# Fitting a helical minibinder to a cytochrome b561 domain protein

How does one small protein hold a surface that is greasy in one place and highly charged in another? Our target, a cytochrome b561 bacterial/Ni-hydrogenase domain-containing protein, has helices rich in aromatic and aliphatic residues that run into a tail crowded with lysine and arginine. A binder has to cover nonpolar surface without burying charges that lack a partner.

Here is the target: MSMRTNWNSIWRYIHLTFGLILVVYHARIAWYHQGIVDSVWSADIDKLVSTTLIFFVMWTGLAKWPIYPWYKKRQNKKKRAQKAAAAE

And here is the starting minibinder, 94 residues long: SKYDILVIIELLDILYDEYAEDIIIPEFDKKNNKLNEKLSDVEVEMKKNGKSKKLIAEKKKVEKQIDKLEKETVLKFIIIEIQFASLKLAILYQ

Co-folded model of the target and the binder:
């Protein structure tokens, strides 16, 4: 795996994980309407999903590439500090 | 058909990822690695030989070049994301 493939795979894994959480959320609602379960999620969970989780999923899809320079900046700063310390 | 439209939108997402991986990121990494190596050499020299005015100025110059490269690269991604989003919307409403 190249370093570019690892970055893309990390973001796909994160996005997929939160997408699966949304699938589970909707699956229980569907099962309630079919009579398989007796209740749906609480109003607090519905609020959390509709206000926070959906926006987080959207942001992880949009921010994948624009944050790469920031990620590399932090890695390079750490490497330079270690190299300068070793030189003393 | 409607299913063909969805396939085209998925292909646009794949093309964006390939353009980022094959064009933008390698260009950024090449330039960024050179500048960070140069900055590392200046920082090592400052540790060994002390902070001269010449070394402080060179450090600031290289840091400015790195910041410019980072900002330019982020802007490239944002512009291309807007362009691909516009294409997807145009295809959906054609």
């Amino acid at each position: 795996m190249s370093m570019r493939t690892n970055w893309n795979s990390i973001w796909r894994y994160i996005h997929l994980t939160f997408g699966l959480i949304l699938v589970v959320y909707h699956a229980r609602i569907a099962w309630y309407h079919q009579g398989i379960v007796d209740s749906v999620w609480s109003a607090d969970i519905d609020k959390l999903v509709s206000t926070t989780l959906i926006f987080f999923v959207m942001w992880t899809g949009l921010a994948k590439w624009p944050i790469y320079p920031w990620y590399k900046k932090r890695q390079n700063k750490k490497k330079r500090a270690q190299k300068a310390a070793a030189a003393e | 058909s409607k299913y063909d439209i969805l396939v085209i939108i998925e292909l646009l997402d794949i093309l964006y990822d390939e353009y980022a991986e094959d064009i933008i990121i390698p260009e950024f990494d090449k330039k960024n690695n050179k500048l960070n190596e140069k900055l590392s050499d200046v920082e090592v020299e400052m540790k060994k030989n002390g902070k001269s005015k010449k070394l402080i100025a060179e450090k600031k110059k290289v840091e400015k070049q790195i910041d410019k490269l980072e900002k330019e690269t982020v802007l490239k991604f944002i512009i291309i994301e807007i362009q691909f989003a516009s294409l997807k919307l145009a295809i959906l409403y054609q």

Every structure and binding effect I describe is a computed prediction, not a measurement. Each trial edits the best design so far, which I call the reference.

## Around the target's Trp65 and along its charged tail

We begin with I25F/E70A. The binder's Ile25, in helix 1, rests against the target's Arg4, Trp65 and Tyr68. Its Glu70, in helix 2, touches the target's Pro69 and forms a salt bridge with Lys73. Predicted affinity following these edits turns out lower. The variant cannot be placed reliably on the target, so we have no new contacts to read. Crowding by the ring or removal of the charge could be responsible.

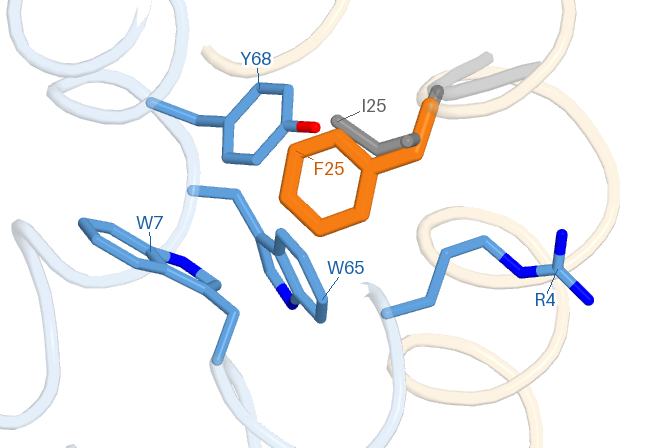
I25F, overlaid on the earlier pose, with the old side chain gray, the new one orange, and target Arg4, Trp7, Trp65 and Tyr68 blue. Each close-up shows one of several predicted models, with close polar atoms joined by dashes; some don't hold up in repeat predictions, and the text doesn't count them.

Next, V44F enlarges a valine near the far end of helix 1, where it meets the target's Lys83 and Ala87. Following this edit, the binder is expected to bind more weakly. The phenylalanine finds no lasting partner, and binder Asp67 loses its salt bridge to target Lys73. Perhaps a compact side chain fits here where a ring cannot.

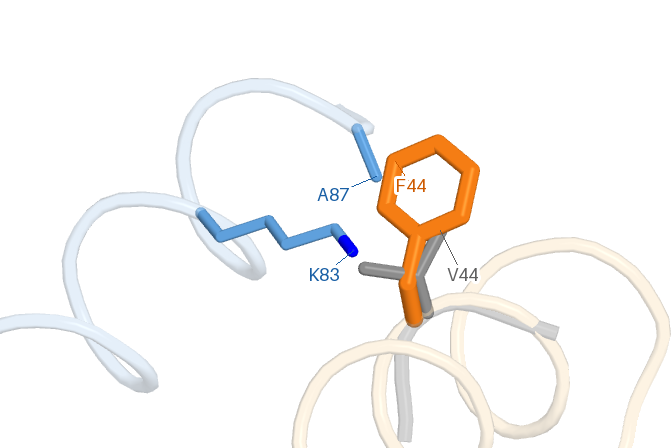
V44F beside target Lys83 and Ala87, with the old binder overlaid on the new pose.

A20V/E21D changes neighbours in helix 1. Both touch the target's Trp65, and the glutamate also hydrogen-bonds to target Asn8 and, through backbone, Arg4. If this pair is tested, it should come out about level with the reference. Binder Val20 now meets target Asn8, which Asp21 only grazes, and other contacts rearrange nearby. Gains and losses may cancel, and we keep the starting design.

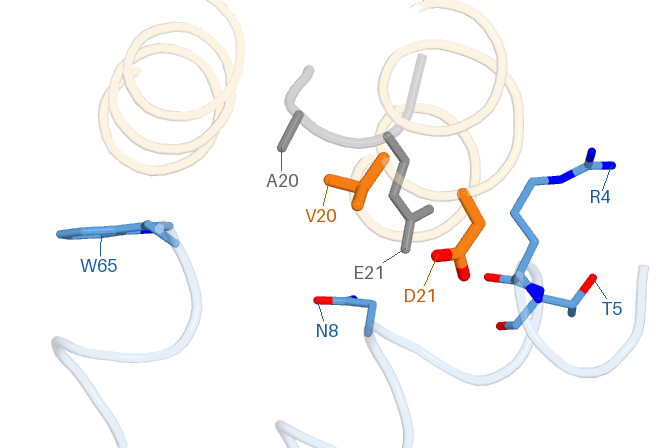
A20V/E21D with target Arg4, Thr5, Asn8 and Trp65.

Now take N32Y. The binder's Asn32, in helix 1, scarcely reaches the target's Lys72 and Asn76. Relative to the reference, the edit is predicted to make a better binder. The tyrosine lies against target Lys72, Lys73 and Asn76, and hydrogen-bonds to that asparagine. Lysine has a long hydrocarbon stem, which probably gives the ring something to lean on. Binder Asp29 also gains a salt bridge to target Lys72. We carry N32Y forward.

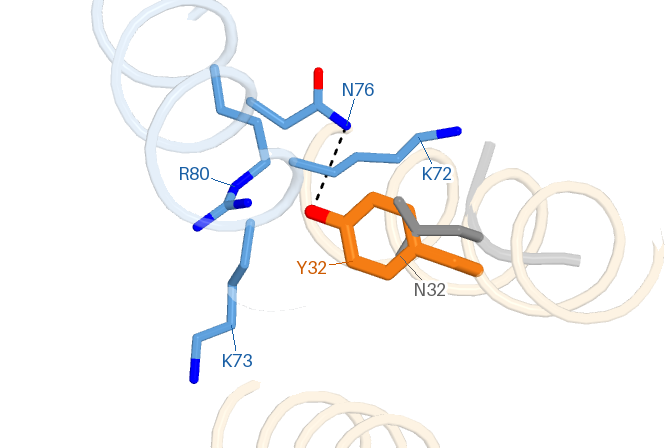
N32Y with target Lys72, Lys73, Asn76 and Arg80.

V44D puts an acid in place of the valine that touches the target's Lys83 and Ala87. The edit compromises computed affinity. The aspartate does form a salt bridge with that lysine, but binder Asn36, Ser40 and Glu43 lose their packing against target Arg80. An exposed ion pair may not repay that loss. Together with the phenylalanine result, this suggests a preference for something small and nonpolar.

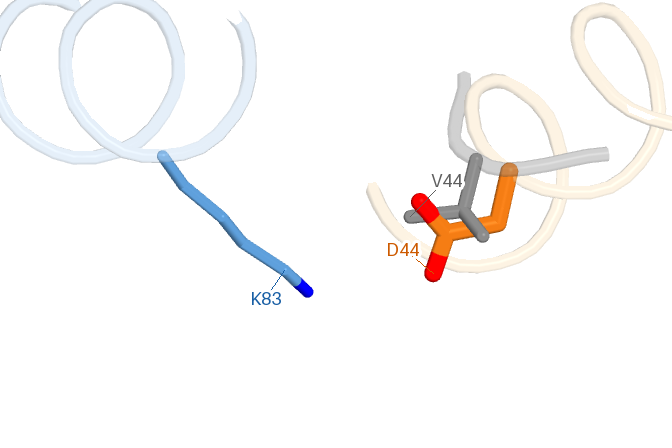
V44D beside target Lys83, with the old binder overlaid on the new pose.

## The target's Lys64 and the neighbouring hydrophobic helices

D17W replaces a helix 1 aspartate that forms a salt bridge with the target's Lys64 and a hydrogen bond with its Trp65. Versus the reference, this variant is predicted to be the stronger binder. The indole settles among target His15, Gly61, Lys64 and Trp65, hydrogen-bonding to the Gly61 backbone. Glycine has no side chain, which plausibly leaves room for the ring. The whole binder also shifts, bringing its Tyr3 onto target His26, Ile29 and Ala30, so the benefit may extend beyond one residue. D17W joins the reference.

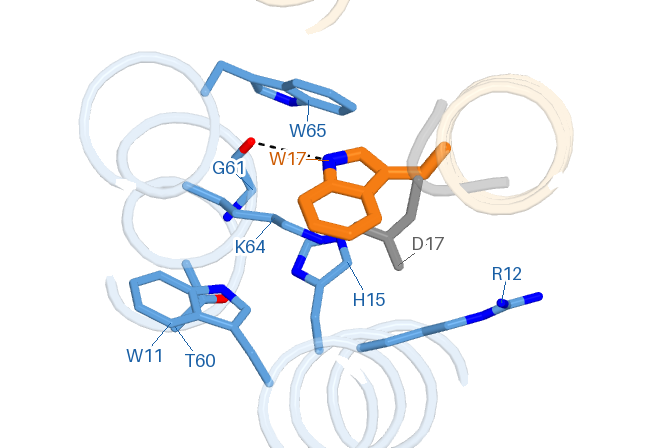
D17W among target His15, Gly61, Lys64 and Trp65, with the old binder overlaid on the new pose.

E10D shortens a helix 1 glutamate that now touches the target's Leu22 and His26 and hydrogen-bonds to the histidine. Modelled affinity turns out lower. The aspartate keeps the hydrogen bond, but lies against target Leu22 and Val23 and no longer rests on the histidine. Glutamate's extra methylene may let it bond and pack at once.

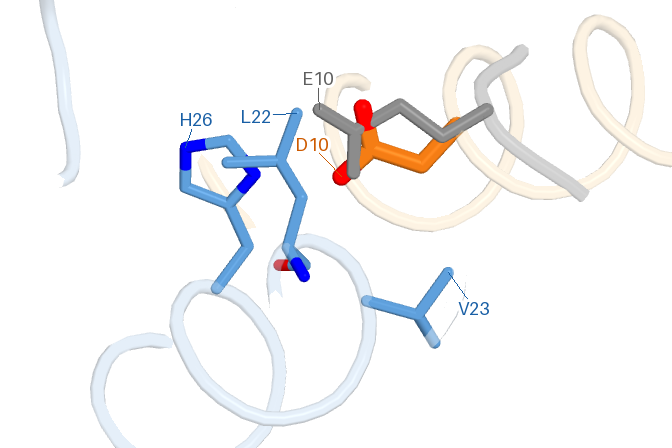
E10D with target Leu22, Val23 and His26.

L11H/E81D alters both helices: binder Leu11 touches target Val23, and binder Glu81 touches target Leu62. Following these edits, the binder is predicted to bind far more weakly. The histidine has no stable contact, the aspartate only brushes that leucine, and the binder moves, its Tyr3 leaving target His26, Ile29 and Ala30. A polar ring probably suits this greasy surface poorly, but we cannot separate the edits.

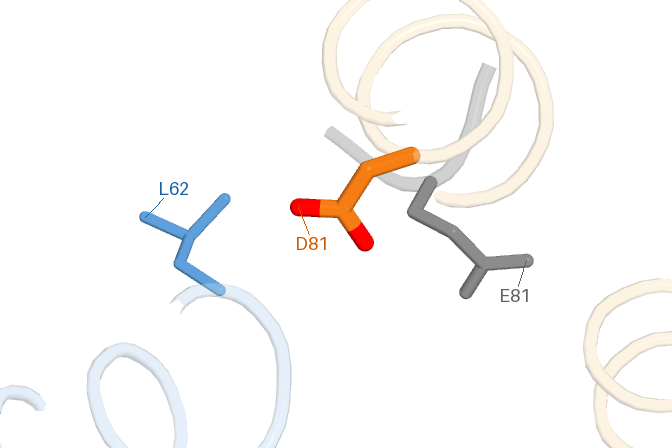
E81D beside target Leu62, with the old binder overlaid on the new pose.

A20P changes the helix 1 alanine that sits against the target's Trp65. If it is tested, it is expected to come out far behind the reference. Proline still touches the tryptophan, but binder Glu21 loses its packing with target Arg12, and binder Asp22 its salt bridge to that arginine. The likely trouble is the backbone: unlike alanine or the valine tried earlier, proline lacks the amide hydrogen that a helix relies on.

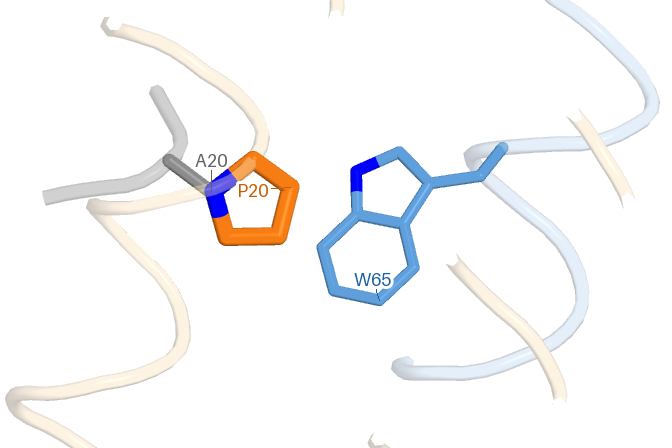
A20P against target Trp65.

## The outer interface, from the target's Arg80 to its His26

N36Y replaces a helix 1 asparagine that touches the target's Asn76 and Arg80 and hydrogen-bonds to the arginine. Relative to the reference, it makes a roughly equivalent binder in the prediction. The ring touches the same residues without the hydrogen bond, while binder Tyr32 loses its packing with target Asn76. This looks like an even trade, and the edit is not kept.

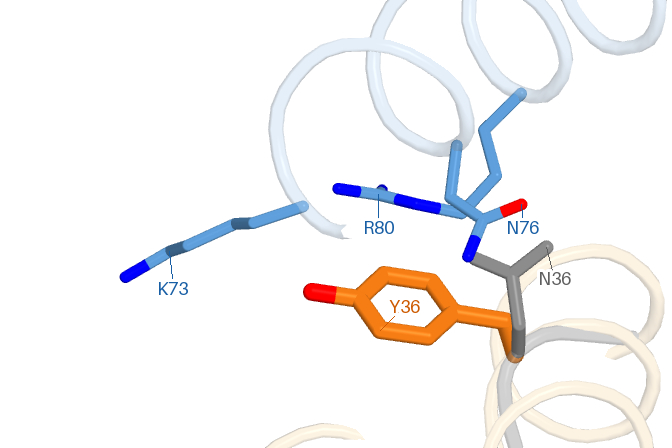
N36Y with target Lys73, Asn76 and Arg80.

At the start of helix 1, Y3L replaces a tyrosine spanning the target's His26, Ile29, Ala30 and His33. The edit essentially spares predicted affinity. Leucine retains only target Ile29 and Ala30, suggesting that this nonpolar patch supplies much of what the position offers. The reference keeps tyrosine.

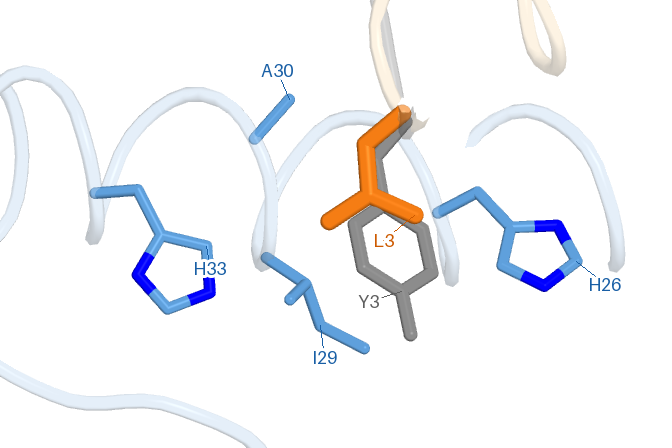
Y3L with target His26, Ile29, Ala30 and His33.

In helix 2, A85F enlarges an alanine that hardly reaches the target's Met58. Versus the reference, the variant is expected to be about as good a binder. The ring now meets that methionine, but binder Leu89 lets go of it. One hydrophobic contact seems to replace another, and the alanine stays.

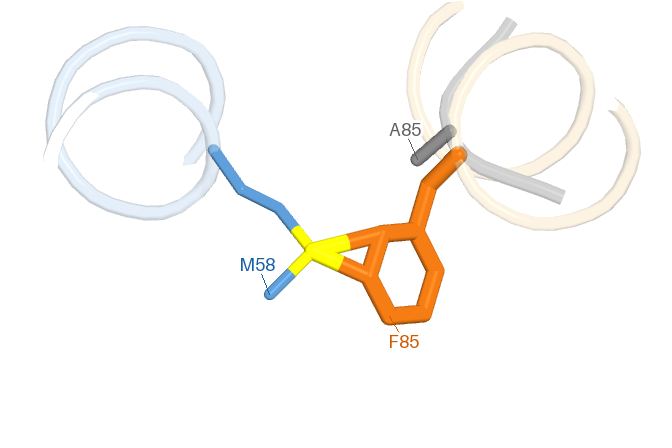
A85F beside target Met58.

S40Y changes a helix 1 serine lying against the target's Arg80. Computed affinity turns out about unchanged. Tyrosine reaches target Lys83 as well, but binder Val44 loses that lysine and binder Lys47 loses target Ala84. The ring apparently gains contact at its neighbours' expense, and we keep serine.

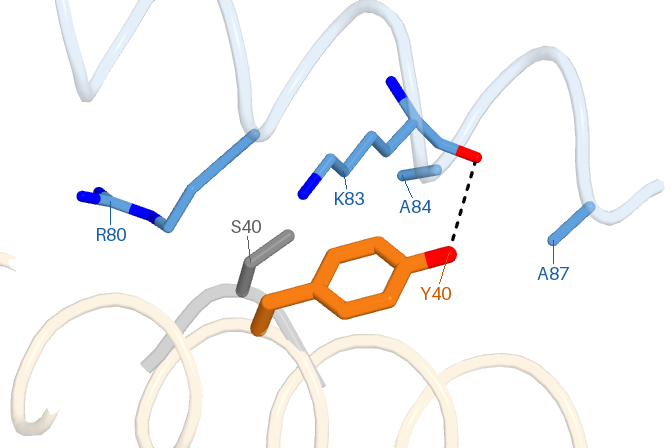
S40Y with target Arg80, Lys83, Ala84 and Ala87.

L6E puts an acid early in helix 1, where leucine rests on the target's His26. Following this edit, the binder is modelled to bind far more weakly. Glutamate still touches the histidine, but binder Tyr3 no longer does, and binder Ile14 and Leu89 lose target Gly19 and Met58, respectively. Stripping water from a carboxylate in these largely nonpolar surroundings is probably costly.

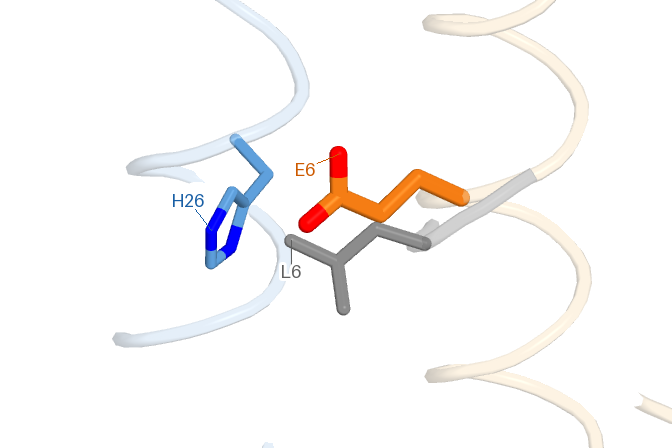
L6E against target His26.

## Polar partners and the face beneath helix 2

Consider N33D/F77A. Binder Asn33, in helix 1, hydrogen-bonds to target Lys72, while binder Phe77, in helix 2, leans on target Trp65. If this pair is tested, it is predicted to come out ahead of the reference. The aspartate makes a salt bridge with the lysine, and the alanine still touches the tryptophan. Binder Trp17 also gains target Trp11, and binder Ile25 gains target Lys64. Charge pairing, relief of crowding, or both could explain the result. Both edits go forward.

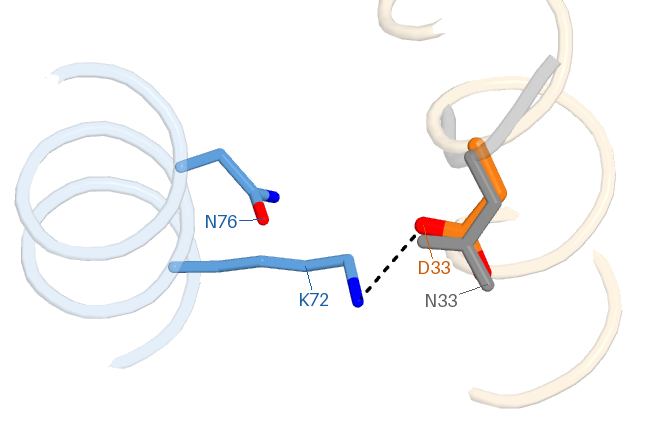
N33D with target Lys72 and Asn76.

D4E/E81H changes a helix 1 aspartate that hydrogen-bonds to target Gln34 and the helix 2 glutamate touching target Leu62. Relative to the reference, the pair makes a poorer binder by prediction. Yet the new glutamate keeps the hydrogen bond, and the histidine adds packing and a hydrogen bond with target Trp65. Binder Ser1 does lose target His33, but the contacts don't really explain this outcome.

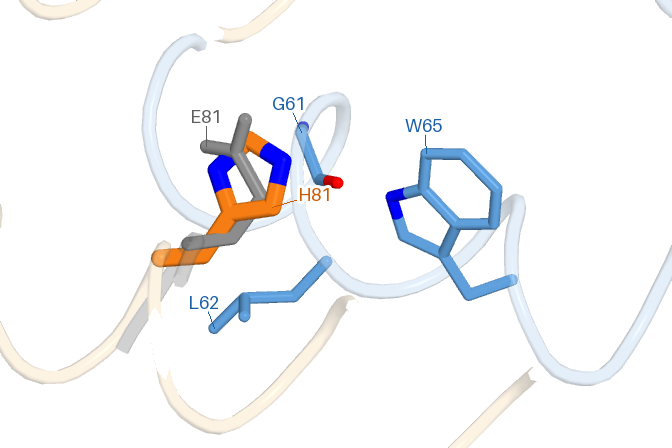
E81H with target Gly61, Leu62 and Trp65.

E10D now comes up in the updated reference, where the glutamate still touches target Leu22 and both rests on and hydrogen-bonds to His26. The edit severely compromises predicted affinity. Once again aspartate keeps the hydrogen bond and trades packing against the histidine for target Val23. Shorter reach remains the likely cause, though the contacts don't show why the penalty is larger here.

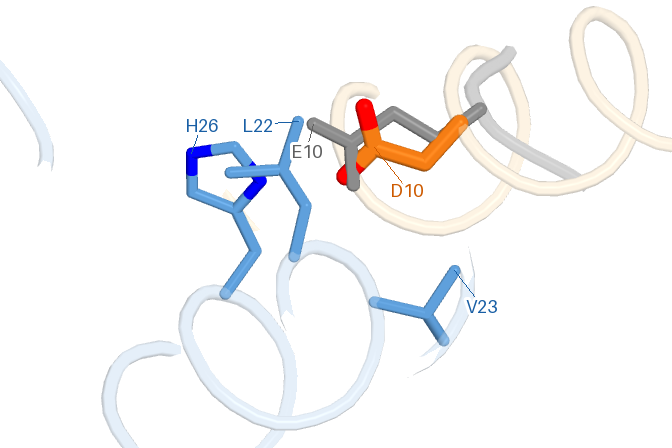
E10D in the updated reference, with target Leu22, Val23 and His26.

## The interface as a whole

The best design carries D17W/N32Y/N33D/F77A. It is predicted to bind far better than the start, with a confidently modelled interface.

Here is its sequence: SKYDILVIIELLDILYWEYAEDIIIPEFDKKYDKLNEKLSDVEVEMKKNGKSKKLIAEKKKVEKQIDKLEKETVLKAIIIEIQFASLKLAILYQ

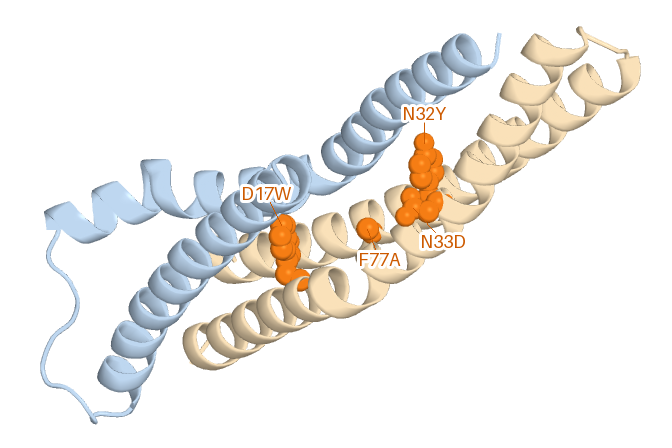
The final complex, with the target pale blue, the binder pale orange, and the side chains changed by D17W/N32Y/N33D/F77A as orange spheres.

So what does this target want? The predictions favor a long helix whose chemistry changes along its length. Against the hydrophobic helices, they favor tryptophan at binder position 17, beside target Gly61, leucine at 6 and probably 11, and the full reach of glutamate at 10. Position 3 accepts tyrosine or leucine.

Along the charged tail, they favor tyrosine at binder position 32, across the lysine stems, and a compact valine at 44. Binder Asp29, Asp33, Glu43 and Glu70 pair with the target's positive charges, while helix 2 adds contact around target Trp65. Remember that aspartate at 33 and alanine at 77 are supported only as a pair.

The predictions argue against proline at binder position 20, an acid at 6, a shorter acid at 10, and phenylalanine or aspartate at 44. Rings at 36, 40 and 85 bring no clear predicted gain, so weigh each new contact against what its neighbours give up.